Engineer: Which surface does this minibinder cover? The target is a putative chaperone from Clostridiaceae, an inactive homolog of metal-dependent proteases.

Target: MKVLAMDTSSSVATVSIVSDEKVEGEIYLNHKMQHSVILFPMIEKLLDITENKLDDIDIIAVSGGPGSFTGLRIGVAAAKGIVQGANKIFITVSSLEAMAYQQGDFEGVICPIMDALRDNVYTALYQFKEGELTNIMSIDALHIDELLDKLEAYDRVLFCGDAVSIHIGRIKDRLKERAYFSTQNNMLPRASSIGEIALKKYRKGEVSDIYTFSPLYIRKSQAEREYEKRTGEKLE

Starting binder: MNRILLFGMSYVLLEIDNPNRAERILDFYEKVLRKEIQFISDENLQELKNLLKMIREKWRKYEEFREMAEKLIKIIEAR

Predicted structure:
């Protein structure tokens, strides 16, 4: 099995080709915030360099969130267009799970945090047990103080995600020497992690429905309705 | 190259609202379409044409982008 994975849930635009045997290639670009412009050139370049055609790809994997609302919509729209055009298997992966997966050598609780409104974060808790990433608290949106109250129970907590820089002072004050922080290269979701998790999901029969992530697929989209209303032309 | 990128770009163009981003995507779209068009089925070309009509309508207030979408539709129709 071969996965084309992408993540636009953070400030990073990233794409990867992952097989059952290895990560074949990855592009990770945290330079400009124009995911819509760079995504497809990045995919084309990745396919070219790895000597793949889209016909060689079995699975399209994308972050289902949480993350940037605008970024997620771009990534999901791109993946849905690709899946619809080629009848590929579609798998969504949590941005929180992807970030936690990247921390694989840490002994303790892994706490990815992504920024939400008014000192809230999207978060979940994970731990590696016998080499497997295990969810120990389901995804939630919490005020940072409430999250830190819950984390008082743990001896070692590794933080990652785009909310770390916002709350690092408060995290250090509350948890002190129990707080650990990801390296920069593992701080934000990587497409290679999305791809590896998607392969694990596929082996368990956990695939996603194309209609779950786009109003455009459930019924005529707002764009289609506006076109037909304004022009009088029906789209076939 | 792969017709599937054209579908992906079409859906992104319907999702975004920034005209400068749309222009850059449409430039890349044309490059891919011209390269791949003879490998695309008539059924898929019709689907792409429908998406491009929706893109043309969405960006109708920006004549440059309306013209770029129209150009892509004509490339499909000329095949």
């Amino acid at each position: 099995m071969k996965v084309l994975a992408m993540d636009t849930s953070s400030s990073v635009a990233t794409v990867s080709i992952v097989s059952d045997e290895k990560v074949e290639g990855e592009i990770y670009l945290n330079h400009k915030m124009q995911h819509s412009v760079i995504l497809f050139p990045m995919i084309e370049k990745l396919l070219d360099i790895t000597e793949n055609k889209l016909d060689d790809i079995d699975i399209i994997a994308v972050s289902g969130g949480p993350g940037s609302f605008t970024g997620l919509r771009i990534g999901v729209a791109a993946a849905k267009g690709i899946v619809q055009g080629a009848n590929k298997i579609f798998i969504t992966v949590s941005s929180l799970e992807a970030m936690a997966y990247q921390q694989g050598d840490f002994e303790g609780v892994i706490c990815p945090i992504m920024d939400a409104l008014r000192d809230n974060v999207y978060t979940a808790l994970y731990q590696f047990k016998e080499g497997e990433l295990t969810n120990i608290m389901s995804i939630d949106a919490l005020h940072i103080d409430e999250l830190l109250d819950k984390l008082e129970a743990y001896d070692r907590v590794l933080f990652c995600g785009d909310a770390v820089s916002i709350h690092i002072g408060r995290i250090k004050d509350r948890l002190k020497e129990r707080a650990y922080f990801s390296t920069q290269n593992n701080m934000l979701p990587r497409a290679s992690s999305i791809g590896e998790i998607a392969l694990k999901k596929y082996r368990k029969g956990e695939v996603s429905d194309i209609y779950t992530f786009s109003p455009l697929y459930i019924r005529k989209s707002q764009a289609e309705r506006e076109y037909e209303k304004r022009t009088g032309e029906k789209l076939e | 190259m792969n017709r599937i990128l054209l579908f992906g770009m079409s859906y992104v163009l319907l999702e975004i609202d920034n005209p400068n981003r749309a222009e850059r995507i449409l430039d890349f779209y044309e490059k891919v379409l011209r390269k791949e068009i003879q490998f695309i089925s008539d059924e898929n070309l019709q689907e792409l044409k429908n998406l491009l009509k929706m893109i043309r309508e969405k960006w109708r207030k920006y004549e440059e982008f309306r013209e770029m979408a129209e150009k892509l539709i004509k490339i499909i129709e000329a095949r």

Analyst: A largely hydrophobic, helical patch, including target Val37, Phe40 and the stretch from Ala77 to Ala86, with charges at Glu44 and Arg73. Every structure and binding outcome here is computed, not measured.

Engineer: With the starting binder as the reference, what does L5Q do?

Analyst: Binder Leu5 nestles among target Phe40, Ile43, Glu44 and Leu54. The modelled interaction gets far weaker. The mutant cannot be placed reliably, probably because a polar amide suits this greasy site poorly.

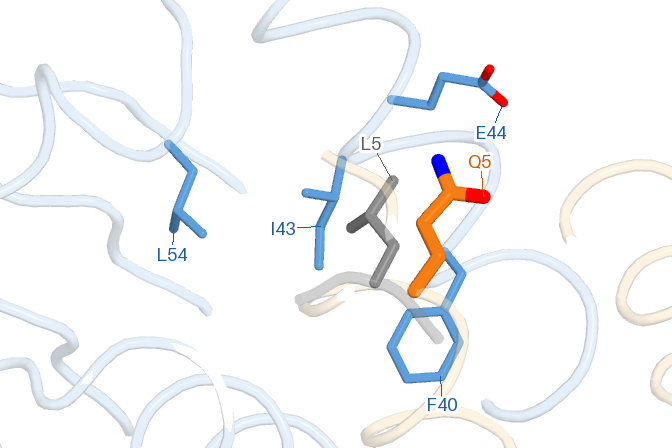
L5Q, old side chain gray and new orange, with target Phe40, Ile43, Glu44 and Leu54 in blue. The close-ups each come from a single predicted structure, whose polar contacts are dashed; the text counts only contacts that most of the models share.

Engineer: And R21E?

Analyst: Binder Arg21 lies against target Gln34 and Val37. This mutant comes out ahead in the prediction and becomes the reference. Glutamate keeps both contacts and adds a hydrogen bond to target Ser36, a plausible source of the gain.

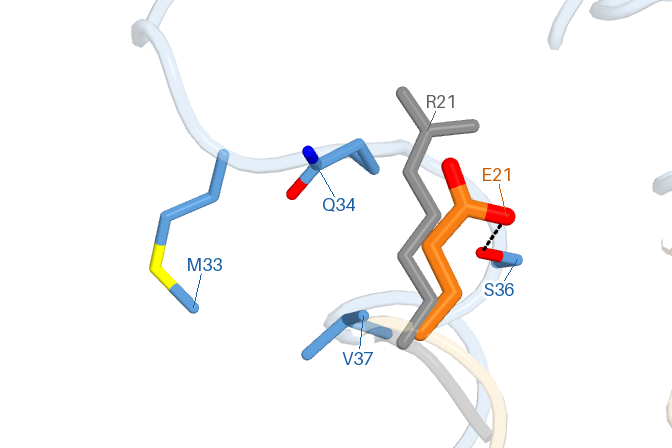
R21E with target Gln34, Ser36 and Val37.

Engineer: What about M1Y?

Analyst: Binder Met1 only grazes target Lys53 and Leu54. Predicted affinity is essentially unchanged, so methionine stays. Tyrosine leans on Lys53, but that contact at the chain's tip seems to add little.

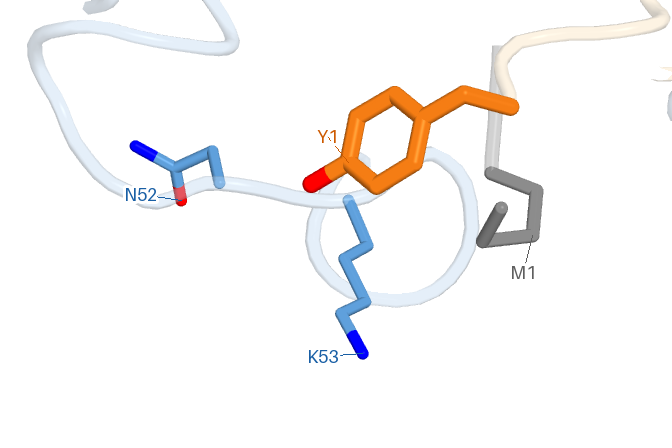
M1Y with target Asn52 and Lys53.

Engineer: What does M9Y do?

Analyst: Binder Met9 touches target Phe40. The mutant comes out behind in the prediction. Tyrosine still meets Phe40, but neighboring contacts shift, with binder Leu5 losing target Ile43 and Glu44. The rigid ring may nudge the helix out of position.

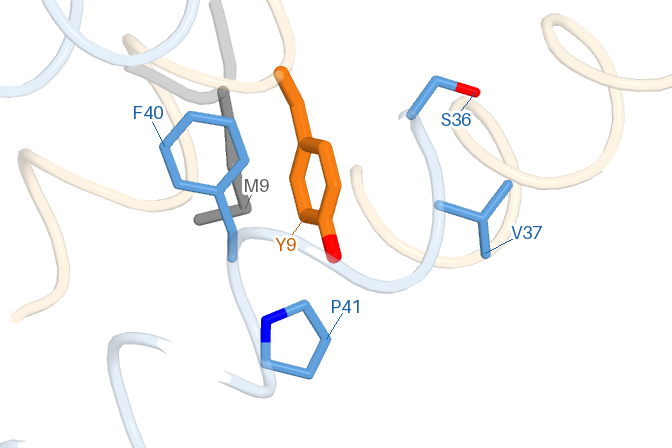
M9Y with target Ser36, Val37, Phe40 and Pro41.

Engineer: How does M1S/Y11F fare?

Analyst: Besides the loosely held Met1, it replaces binder Tyr11, which covers target Ala77, Lys80, Gly81 and Gln84. The predicted effect is positive, and both swaps carry forward in the new reference. The contacts remain the same. Shedding a hydroxyl at position 11 may suit this mostly nonpolar spot, but neither swap can be credited alone.

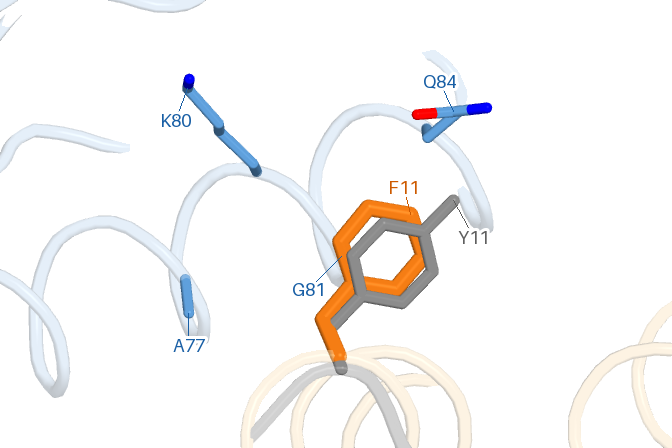
Y11F with target Ala77, Lys80, Gly81 and Gln84.

Engineer: And F7D/F28L?

Analyst: Binder Phe7 rests on target Gly81 and Gly85, and binder Phe28 on target Phe40, Pro41 and Glu44. Predicted affinity is much lower. Of those contacts, binder Asp7 keeps only target Gly85, and Leu28 only target Pro41. Lost aromatic coverage is the likely cause, though each swap's share is unknown.

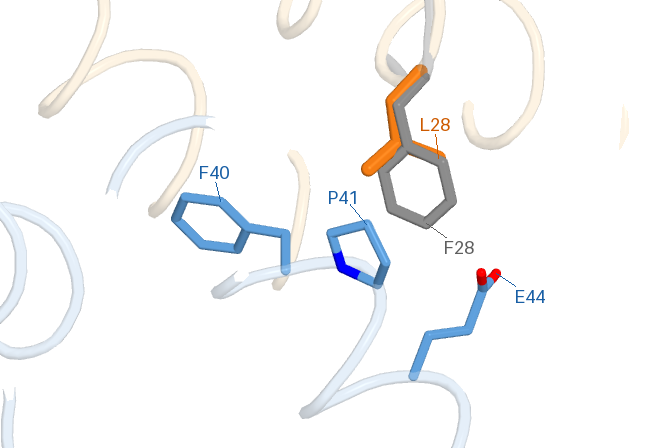
F28L with target Phe40, Pro41 and Glu44.

Engineer: What happens with L5F/V12E?

Analyst: Binder Leu5 meets target Phe40, Ile43 and Glu44, while binder Val12 sits among target Phe40, Ala77 and Ala78. The predicted effect is strongly negative. No dependable binding arrangement emerges. Burying a charge at position 12 looks costly, but the swaps come together.

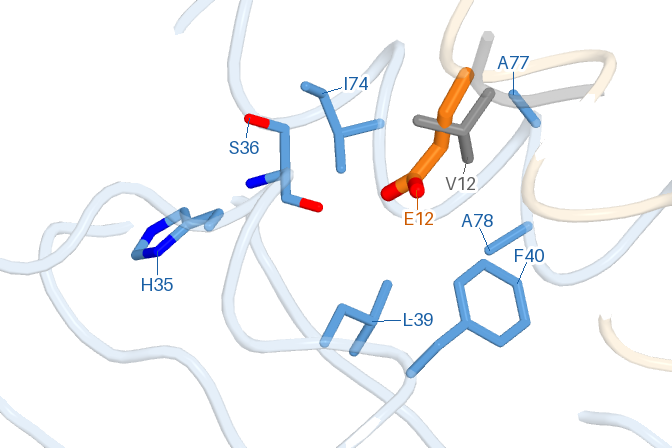
V12E with target residues including Phe40, Ala77 and Ala78.

Engineer: And N2Q/V32F?

Analyst: Binder Asn2 skims target Glu44 and Leu47, and binder Val32 just reaches that glutamate. The modelled interaction gets weaker. Gln2 contacts Leu47 and hydrogen-bonds to the backbone of target Asn52, while Phe32 presses on Glu44. These added contacts do not explain the loss.

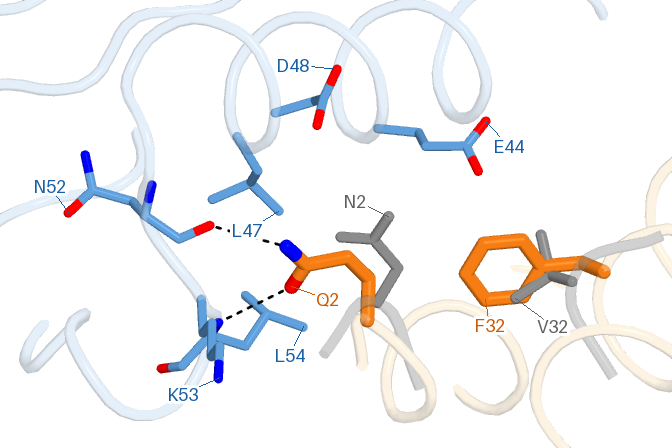
N2Q/V32F with target Glu44, Leu47 and Asn52.

Engineer: What about N2W/V12M?

Analyst: It replaces the same peripheral Asn2, plus Val12 in its hydrophobic niche. The mutant falls far behind in the prediction. Trp2 covers target Glu44 and Leu47, but Met12 trades target Ala77 and Ala78 for Ser36, and binder Phe11 loses target Lys80. Methionine may be too long, although tryptophan could contribute.

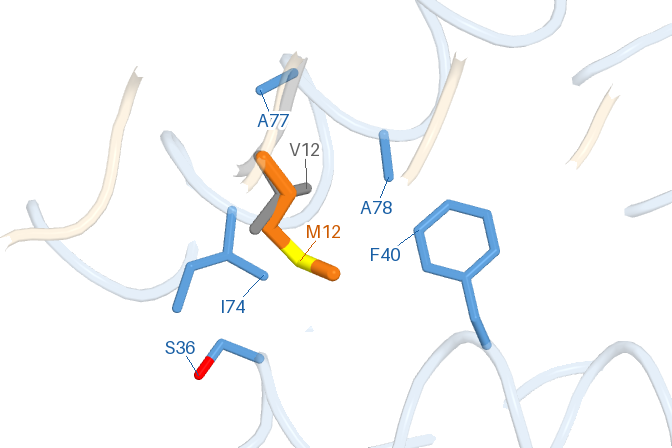
V12M with target Ser36, Phe40, Ala77 and Ala78.

Engineer: How does F11M do?

Analyst: Binder Phe11 spans target Ala77, Lys80, Gly81 and Gln84. Predicted affinity is lower. Methionine reaches only Ala77 and Gly81, suggesting that the ring's breadth matters.

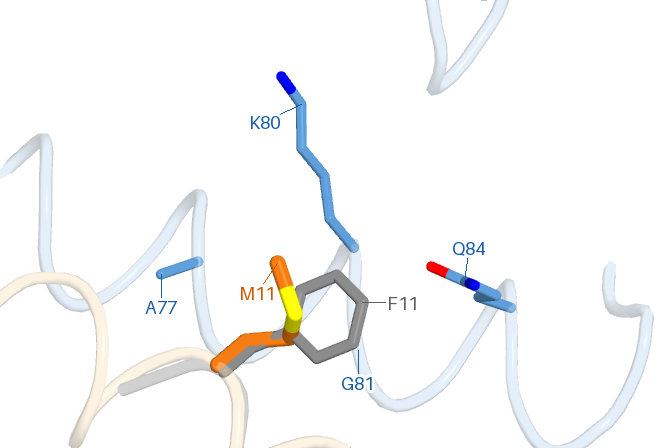
F11M with target Ala77, Lys80, Gly81 and Gln84.

Engineer: And R3Y/N44K?

Analyst: Binder Arg3 has no lasting contact, and binder Asn44 brushes target Gly85. The modelled interaction gets stronger, making this the reference. Tyr3 finds no consistent partner, but Lys44 hydrogen-bonds to the Gly85 backbone, and binder Ser1 and Asn2 gain hydrogen bonds to target Asp55 and Leu54. Lysine's reach may help, though its effect is not isolated.

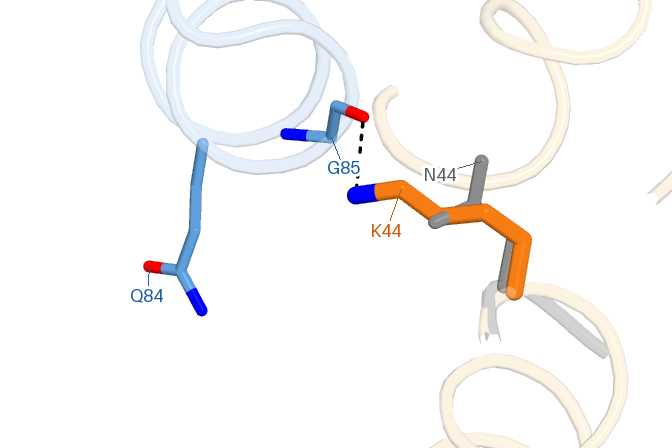
N44K with target Gln84 and Gly85.

Engineer: What does I4Y/L5F do?

Analyst: Binder Ile4 touches target Leu54, Ile82, Gly85 and Ala86, and binder Leu5 now meets target Ile43, Glu44 and Leu54. The predicted effect is about neutral, so the reference stands. Tyr4 loses Ile82, while Phe5 adds target Phe40 and Leu47. Phenylalanine seems to fit in this setting, which points toward Glu12 as the problem in L5F/V12E.

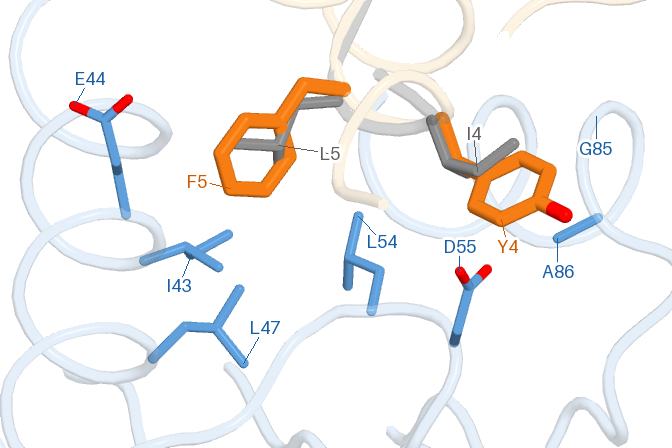
I4Y/L5F with target Ile43, Leu47, Leu54 and Ala86.

Engineer: And F7R?

Analyst: Binder Phe7 lies over target Gly81 and Gly85. In the prediction, this swap comes out behind. Arginine hydrogen-bonds to the Gly81 backbone and reaches target Gln84, but binder Asn2 and Lys44 lose their hydrogen bonds. A flat ring probably suits the surface these glycines expose.

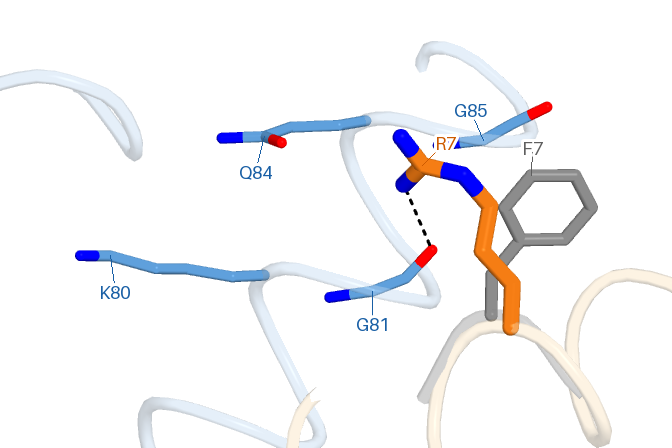
F7R with target Lys80, Gly81, Gln84 and Gly85.

Engineer: What about E15D/K44I?

Analyst: Binder Glu15 forms a salt bridge with target Arg73 and touches Ala77, while binder Lys44 bonds to target Gly85. The predicted effect is negative. Aspartate keeps the bridge, but isoleucine's side chain cannot hydrogen-bond and leaves Gly85. That may be the cost, though the shorter acid could also matter.

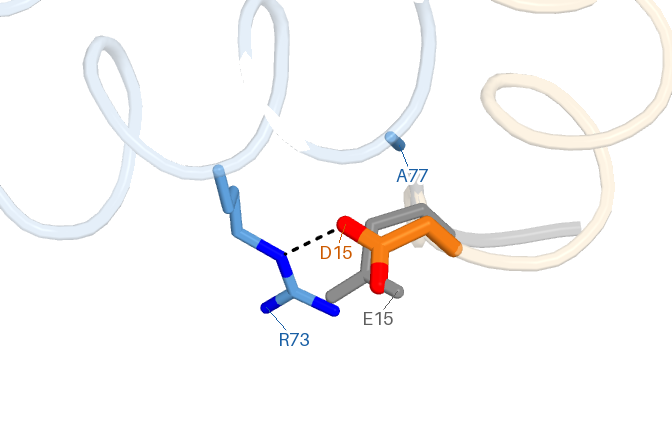
E15D with target Arg73 and Ala77.

Engineer: And I4G?

Analyst: Binder Ile4 sits against target Leu54, Ile82, Gly85 and Ala86. Predicted affinity is higher, and the swap is kept. Glycine makes little contact itself, but binder Ser1 gains a backbone-to-backbone hydrogen bond with target Asp55, Asn2 meets target Lys53, and Leu5 regains target Phe40. Removing bulk may let this end settle more favorably.

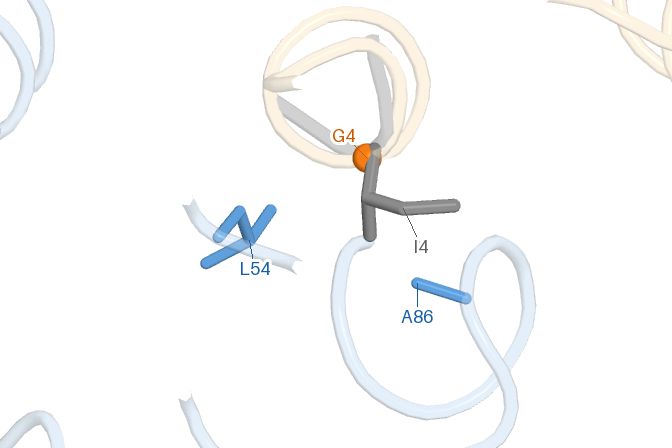
I4G, with the old binder laid onto the new pose, beside target Leu54 and Ala86.

Engineer: Which design is best overall?

Analyst: M1S/R3Y/I4G/Y11F/R21E/N44K, far ahead of the start in the prediction, with a confidently modelled interface: SNYGLLFGMSFVLLEIDNPNEAERILDFYEKVLRKEIQFISDEKLQELKNLLKMIREKWRKYEEFREMAEKLIKIIEAR

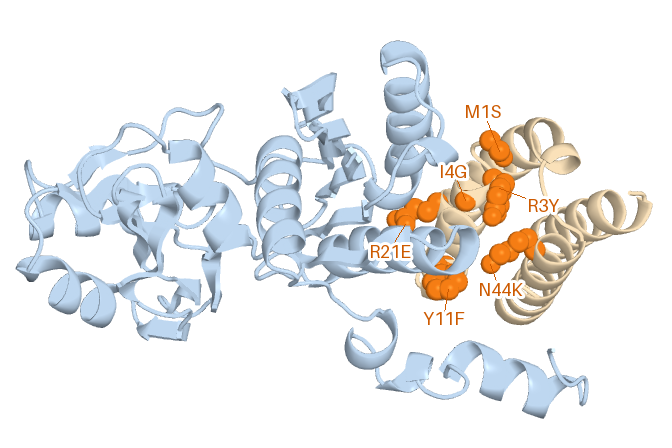
The final complex, target pale blue and binder pale orange, with side chains that differ from the start as orange spheres.

Engineer: So what does this target want from a binder?

Analyst: The predictions favor a hydrophobic center: binder Leu5, flexible Met9, compact Val12 and Phe28 around target Phe40, with the binder's Phe7 and Phe11 rings over the helix bearing target Gly81. At the edges they favor polar partners, with binder Glu21 at target Ser36, Glu15 near target Arg73, and Lys44 at target Gly85. Glycine is preferred at binder position 4.

They disfavor glutamine at binder position 5, tyrosine at 9, methionine at 11 and charge at 7. Judging from paired swaps, long or charged side chains at 12 are also best avoided. Extra contacts alone do not ensure higher predicted affinity.